# Nanobody binding to a RelE/ParE family toxin from Nitrospirillum amazonense

Target, a type II toxin-antitoxin system RelE/ParE family toxin: MLNLYFLPVAQSEIEAARQWYDDQLPDLGTRFLIAVDGVLARIQENPQQFPVVRAVSRRAIINGFPYALYFKVSGGNVYVTGCVHMRRHPRRWRR

Starting nanobody, numbered sequentially along the chain: QVQLQESGGGLVMTGGSLRLSCAVSGRSVFGLPVAWFRQAPGKEREFVSGMSGLSGRTYSADSVKDRFTISRDKTKNTVYLQMNSLKPEDTAVYYCAAANGYAGKEPTKPEDFDYWGQGTQVTVSS

In silico complex, binder last:
Amino acid sequence: MLNLYFLPVAQSEIEAARQWYDDQLPDLGTRFLIAVDGVLARIQENPQQFPVVRAVSRRAIINGFPYALYFKVSGGNVYVTGCVHMRRHPRRWRR
Amino acid sequence: QVQLQESGGGLVMTGGSLRLSCAVSGRSVFGLPVAWFRQAPGKEREFVSGMSGLSGRTYSADSVKDRFTISRDKTKNTVYLQMNSLKPEDTAVYYCAAANGYAGKEPTKPEDFDYWGQGTQVTVSS
């Protein structure tokens, strides 16, 4: 079982997205976090199902939201390195 | 290293309330799957209430559903168990537990958790 860690920048990005969605509609930030939890479970189950986008970094699109999680696997651990709106980094949408 | 320390246990009358605290050190509670378990004398440790790591969705054993509420405070890095409408059968040592990662959607077995506190006694008298 892969252990799961969040880098500080990833924590900040996830919280910022959650807050932004809550500001749009009640409960929308919670629905965003539920979607993120779903992707995290899939990453822990089989991280190779998500494509490598740069060196050791993989990208998982968050279902139903225009955000992607970036992560790497090292030493039996998953490190979530970012949670980024796909339009803020257009060069990453293809590689 | 992750360490968990429970507090807030004690003696309470039937129908009363208590709030248990679980101070987490060595890691942020952000995204950390957590749960409360309890163990009465002569019985196995049983699941009470849990919280998913990131979304904070909660789930509880049927016997405490609607009476017990798990929560967390990122600022204080603490997990709570609010226990209302207490009954003598709630008497037990209560344990806080945490996992390194997701152990399925709603883990309820002791082996799903990697870190444990030393426990706090809750005694509910008639």

All structures and binding effects described here were predicted by computation, and none was measured.

## CDR3 and CDR1

Step 1. After the change of K to S at position 109, the binder was predicted to bind about as well as before. Neither side chain at this CDR3 position was in steady contact with the target, so the lost charge probably mattered little. The starting design remained the current lead.

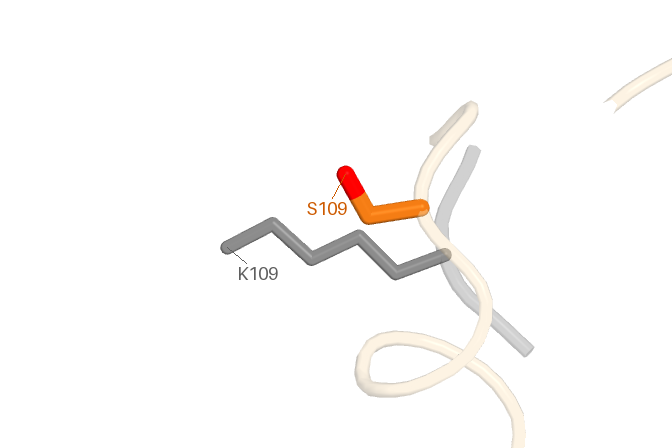
K to S at position 109, with no target residue near enough to draw; close-ups show old side chains in gray, new ones in orange and target residues in blue. Throughout, dashed lines are the polar contacts of just the one model drawn; some don't hold up in repeat predictions, and the text doesn't count them.

Step 2. R to Y at position 27, G to A at position 31 and S to G at position 55 were evaluated together, and the prediction was strongly unfavorable. The variant could not be placed reliably on the target. In the current lead, R27 and G31 of CDR1 only grazed the target, whereas S55 of CDR2 lay against target L33 and I34 and hydrogen-bonded to target D37 through both backbone and side chain. Losing that hydroxyl was a plausible cause, although the changes were not separated. All were discarded.

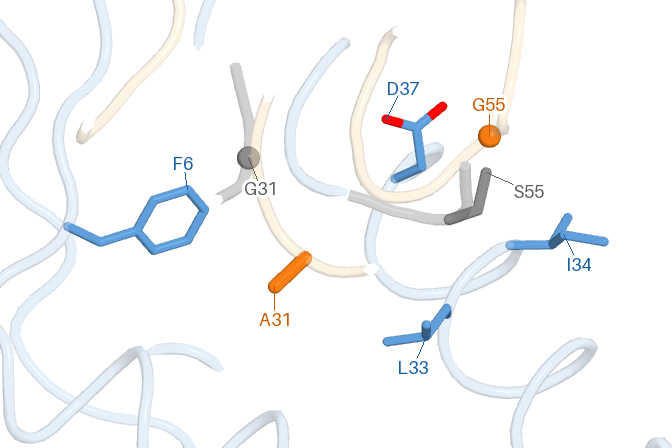
S to G at position 55 and G to A at position 31, with target F6, L33, I34 and D37.

Step 3. Carrying G to M at position 31 and N to K at position 100, the modelled complex appeared more stable than the current lead. Binder G31 had merely brushed target F6, but M31 reached F6, Q11 and I14, a largely nonpolar patch suited to a long, flexible side chain. Binder K100 lost the contact that N100 had made with target N3.

The binder also shifted. Its F30 left target F6 and Q11 and met R18, its L54 exchanged target V36 for L40, and its framework K74 came near the like charge of target R18. Filling the patch probably helped, but neither change was tested alone. Both entered the current lead.

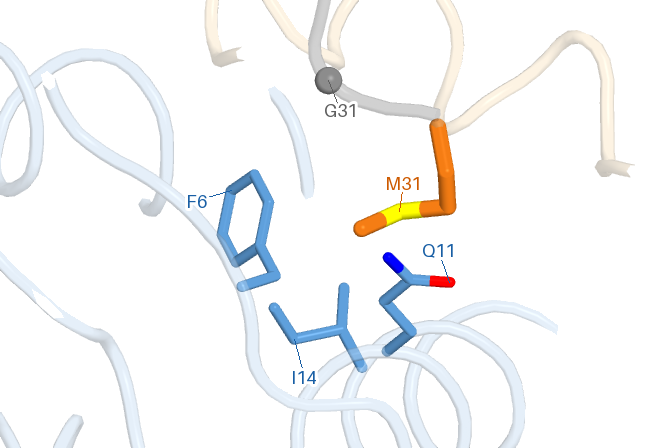
G to M at position 31, with target F6, Q11 and I14.

## CDR2 and the surface around target D37

Step 4. L to P at position 54 was predicted to strengthen binding. The binder's leucine had contacted target L33, D37 and L40, while the compact proline rested on V36 and L40. Binder F30 gained contact with target E15, and binder K74 formed a salt bridge with the same residue. Binder Y102 gave up its hydrogen bonds with target D37 and its packing against L40, but bonded to Q44 through its backbone. The benefit may have come from this resettling or from a stiffer loop. P54 was carried forward.

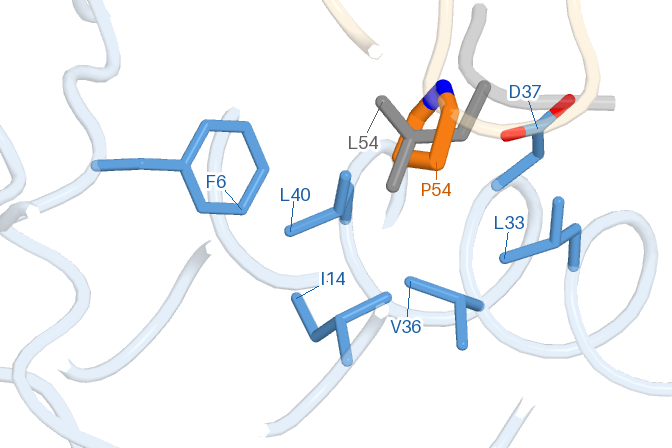
L to P at position 54, with target residues including L33, V36, D37 and L40.

Step 5. In the variant with S to I at position 55 and Y to V at position 102, computed binding was much weaker than in the current lead. Binder I55 retained only the contact with target I34, losing L33 and the hydrogen bonds to D37. Binder V102 preserved the backbone pairing with the target strand at L4, but lacked the tyrosine's packing against L4 and F6 and its bond to Q44. Either loss could have been costly, and neither change was kept.

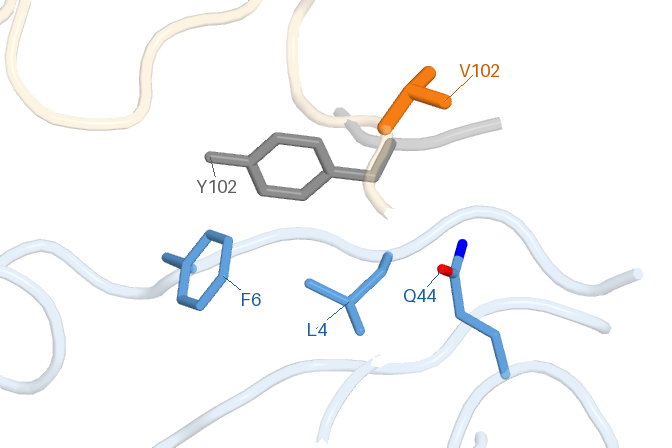
Y to V at position 102, with target L4, F6 and Q44.

Step 6. S to T at position 55 was considered alone, and it was predicted to hurt binding severely. No dependable binding arrangement emerged. Threonine keeps a hydroxyl that could in principle bond to target D37, so its extra methyl group may have crowded L33 and I34 or strained the binder's loop. Together with the glycine and isoleucine variants, this suggested a need for a hydroxyl on a small, unbranched side chain. S55 stayed.

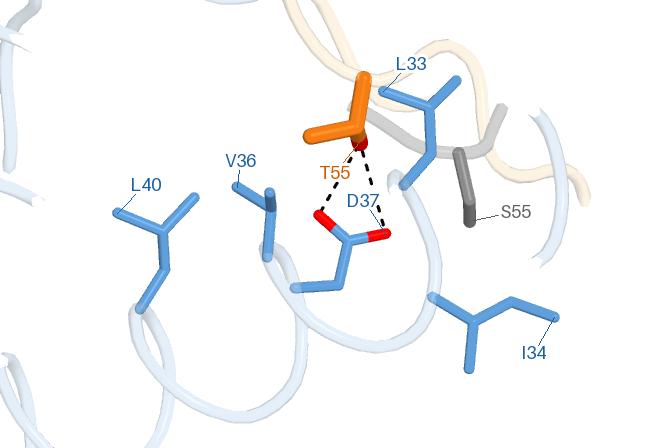
S to T at position 55, with target residues including L33, I34 and D37.

## CDR2 together with CDR3

Step 7. After P to L at position 54, E to A at position 106 and P to Y at position 107, the binder was predicted to bind more loosely. Its L54 returned to target L33, D37 and L40, and its Y102 regained hydrogen bonds with D37. However, the salt bridge from binder K74 to target E15 disappeared, as did the contacts of binder S55 with L33 and binder Y102 with Q44. Positions 106 and 107 had no steady contact in either form. Much of step 4 thus seemed to be undone, and the set was rejected.

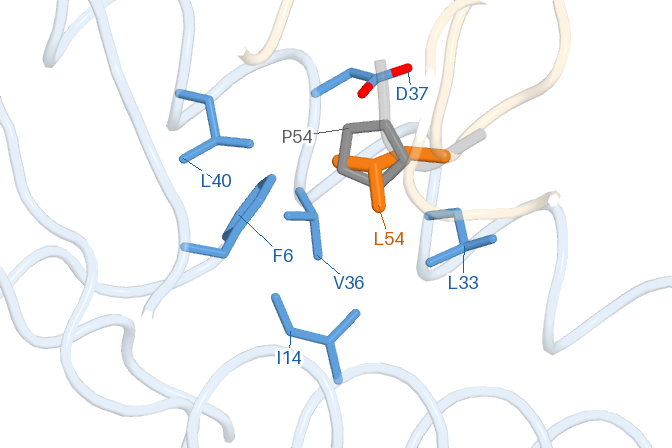
P to L at position 54, with target residues including L33, V36, D37 and L40.

Step 8. P to L at position 54 was evaluated with F to Y at position 113, and the predicted effect was unfavorable. Binder L54 again lay on target L33, D37 and L40, while position 113 had no lasting contact. Binder Y102 recovered a hydrogen bond to target D37, but binder S55 lost its backbone bond to D37 and its contact with L33, and binder F30 left target E15. The current lead was retained.

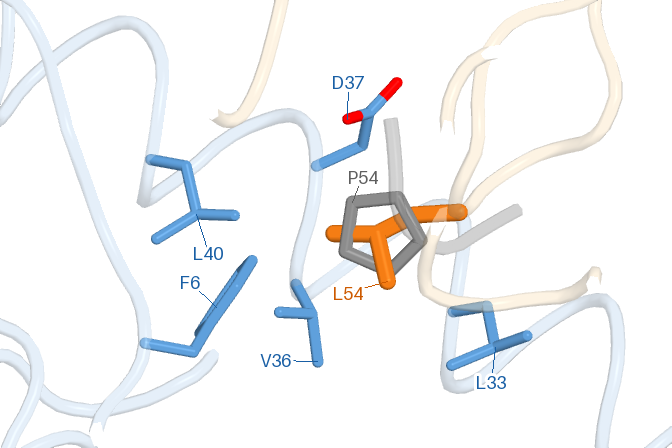
P to L at position 54, with target F6, L33, V36, D37 and L40.

Step 9. Carrying only F to Y at position 113, the complex was computed to be about as stable as the current lead. The added hydroxyl found no steady partner on the target, and the change was not adopted. This pointed to the leucine as the likely source of the loss in step 8.

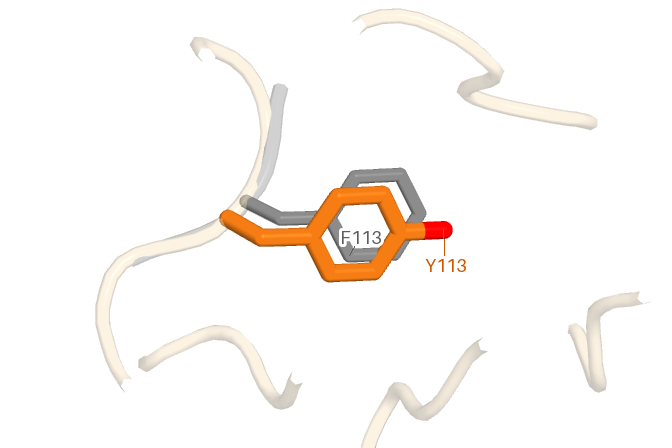
F to Y at position 113, with no target residue near enough to draw.

Step 10. P to L at position 54, A to R at position 99 and K to R at position 105 together strengthened predicted binding. This time binder L54 sat among target F6, I14, L33 and L40, a hydrophobic cluster well matched to leucine, and its backbone hydrogen-bonded to D37. In CDR3, R99 lightly touched target N3 and R105 lay against target M1, where their predecessors had made no steady contact. Binder Y102 gained a hydrogen bond to target D37 and packing against L40, while losing its backbone bond to Q44.

Given steps 7 and 8, the value of leucine seemed to depend on how the rest of the binder seated it, although the individual contributions were unresolved. All three changes entered the current lead.

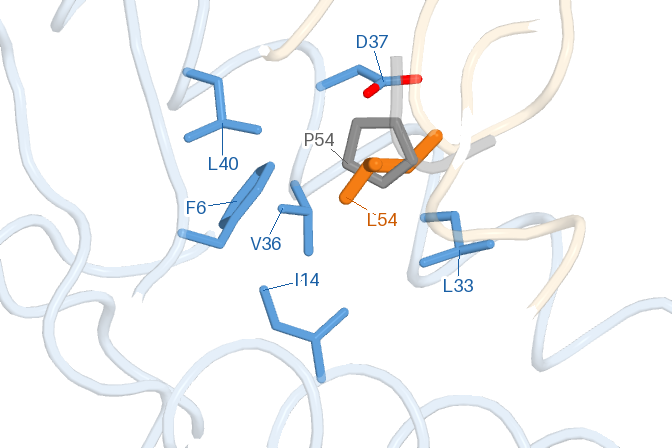
P to L at position 54, with target residues including F6, I14, L33, D37 and L40.

## Loop edges and the surface around target F6

Step 11. In the variant with S to A at position 28, modelled binding was far weaker than in the current lead. Neither residue made steady contact with the target, so the effect was probably indirect, perhaps through the shape of CDR1. Binder R27 gained a hydrogen bond to target Q11, but binder L54 lost its packing against target F6 and L33 and its backbone bond to D37. S28 was retained.

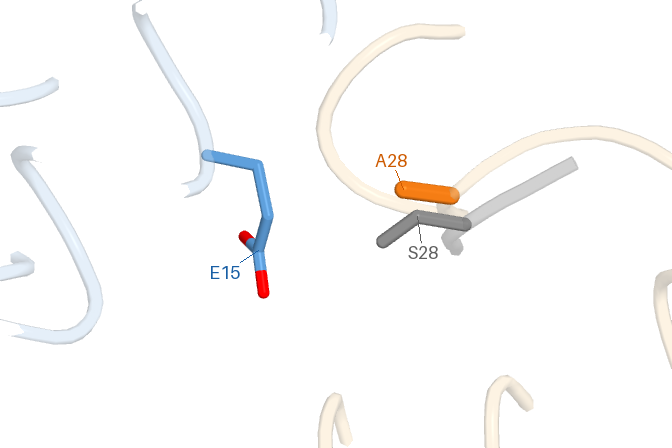
S to A at position 28, with target E15.

Step 12. E to A at position 106 was examined alone, and it was predicted to help binding. The contacts did not explain this, since neither side chain steadily touched the target. Removing a negative charge may have altered CDR3 or eased repulsion from acidic target residues. The change, previously part of the rejected set in step 7, joined the current lead.

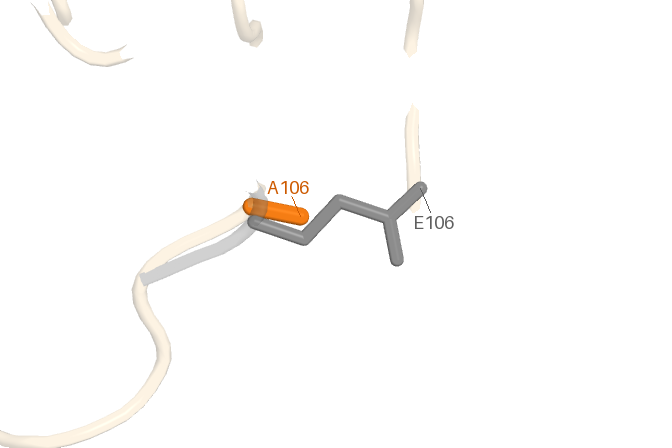
E to A at position 106, with no target residue near enough to draw.

Step 13. After M to G at position 31, P to Y at position 107 and T to P at position 108, the binder was expected to bind far more loosely. Binder G31 only skimmed target F6, vacating the methionine's place on F6, Q11 and I14. The binder shifted, with its R27 reaching target L4 and Y5, its F30 moving from target R18 and L33 to F6, and its L54 losing target I14. Positions 107 and 108 made no steady contacts, though moving a proline could have reshaped CDR3. None of the changes was kept.

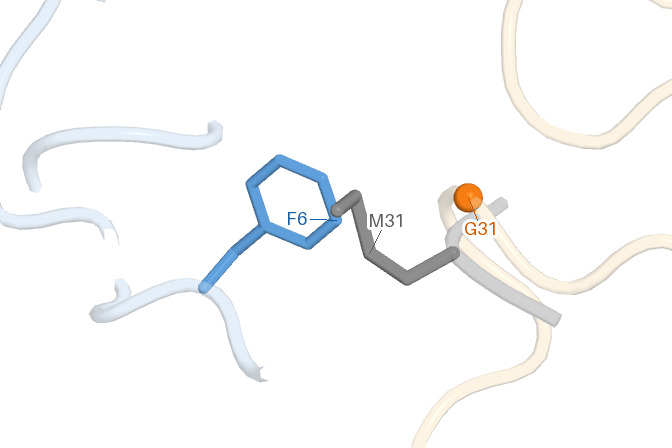
M to G at position 31, with target F6 and the old binder laid onto the new pose.

Step 14. Y to M at position 102 was evaluated on its own, and the prediction was strongly unfavorable. The variant had no well-defined placement on the target. Binder Y102 had paired its backbone with target L4, packed against L4, F6, L40 and Q44, and hydrogen-bonded to D37. Methionine, like valine in step 5, offers neither a broad ring nor a hydroxyl, so nonpolar character alone appeared insufficient. Y102 stayed.

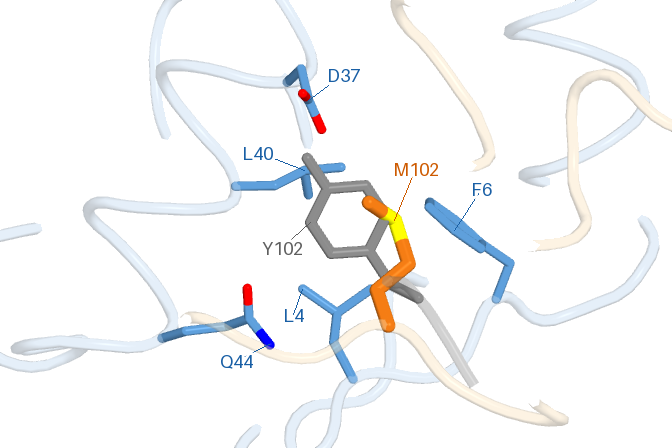
Y to M at position 102, with target L4, F6, D37, L40 and Q44.

Step 15. Carrying M to L at position 31, the predicted complex appeared less stable than the current lead. Leucine covered the same target residues, F6, Q11 and I14. However, binder L54 lost target F6, I14 and its backbone bond to D37, and a new salt bridge from binder K74 to target D22 evidently did not compensate. Because binder positions 31 and 54 shared this patch, the branched leucine may have left its neighbor less room than methionine did. M31 was retained.

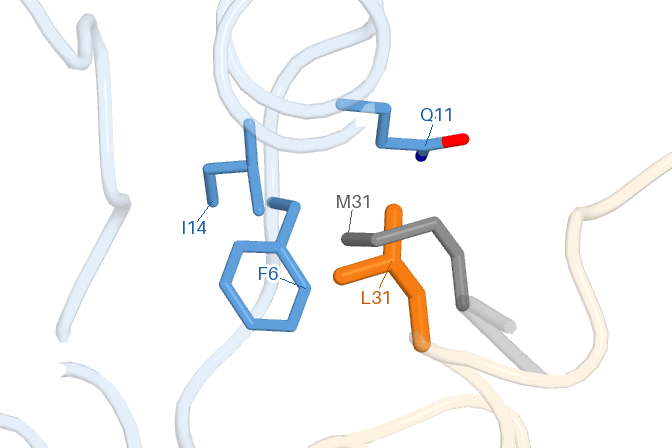
M to L at position 31, with target F6, Q11 and I14.

Step 16. M to G at position 31, R to G at position 99 and K to N at position 100 greatly weakened computed binding. In the current lead, R99 hydrogen-bonded to target N3 and K100 lay along target Y5. Both contacts were lost, although binder N100 touched N3. With G31 scarcely reaching target F6, the binder shifted much as in step 13: its F30 left target R18 and L33 for F6 and Q11, and its L54 lost I14. The recurrence suggested that a side chain at position 31 helped set the binder's orientation. The changes were discarded.

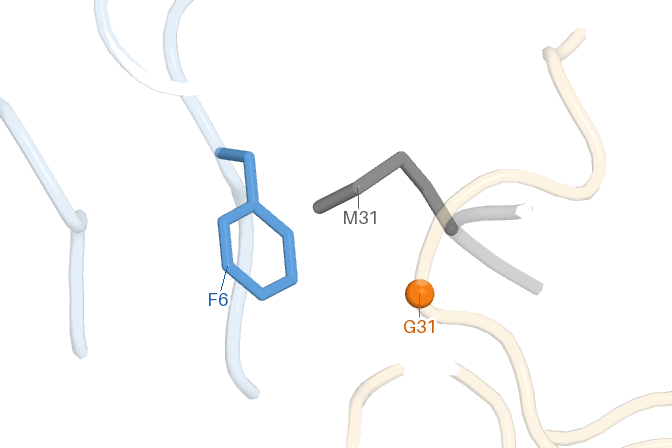
M to G at position 31, with target F6 and the old binder laid onto the new pose.

Step 17. In the variant with S to P at position 28, L to T at position 54 and Y to M at position 102, predicted binding was much weaker than in the current lead. No credible arrangement of the complex was obtained. Binder S28 had only brushed target E15, but proline could have distorted CDR1, and the shorter, polar threonine seemed ill suited to target F6, I14, L33 and L40. Since M102 alone had been similarly disruptive, the other changes could not be judged. The current lead stood.

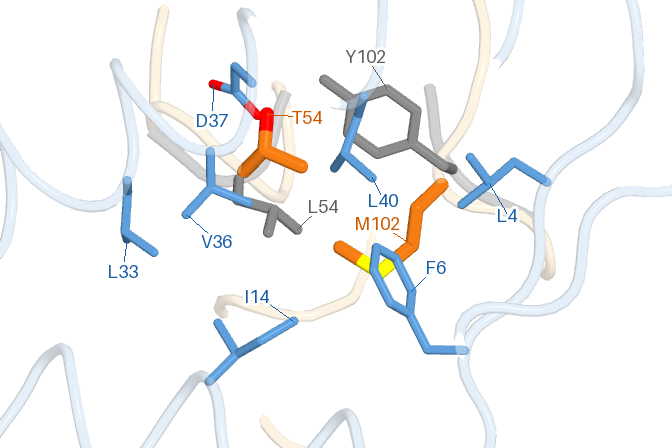
L to T at position 54 and Y to M at position 102, with target residues including L4, F6, I14, L33, D37 and L40 and the variant laid onto the earlier pose.

## The assembled interface

The best design was the lead established in step 12: QVQLQESGGGLVMTGGSLRLSCAVSGRSVFMLPVAWFRQAPGKEREFVSGMSGLSGRTYSADSVKDRFTISRDKTKNTVYLQMNSLKPEDTAVYYCAARKGYAGRAPTKPEDFDYWGQGTQVTVSS

It differed from the start by M31, R99, K100, R105 and A106, with position 54 restored to leucine. It was predicted to bind far better than the starting nanobody, through a confidently modelled interface.

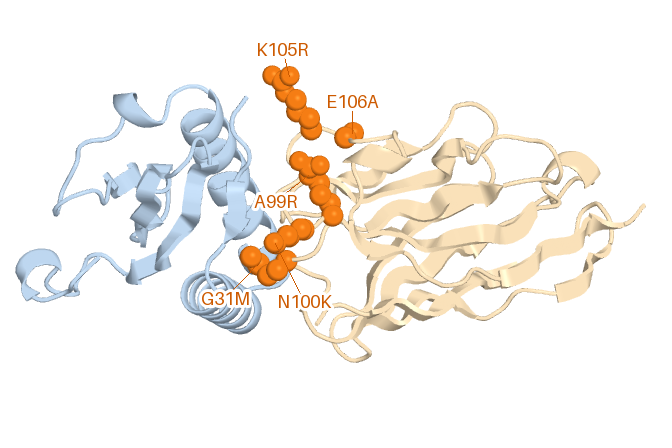
The final complex, with the target in pale blue, the binder in pale orange and side chains that differ from the start as orange spheres.

The predictions favored a binder that covered the target's hydrophobic F6, I14, L33 and L40 while supplying hydrogen bonds to the adjacent D37. Binder position 31 was best served by flexible methionine, and position 102 by tyrosine, which combined ring packing, a bond to D37 and backbone pairing with target L4. Position 55 favored a small, unbranched serine against D37, which also formed a salt bridge with binder R57. At position 54, leucine was favored when it reached target F6 and I14, and proline did better in the earlier setting where it did not.

Around this core, binder F30 lay on target R18 and L33, and binder K74 on target E15. The long, basic R99, K100 and R105 of the binder met target N3, Y5 and M1, respectively, although their separate benefits were not established.

The predictions argued against branching at binder position 55, glycine or leucine in place of M31, and loss of the tyrosine at position 102. Positions without steady contact also mattered, since alanine was favored at 106 but strongly disfavored at 28.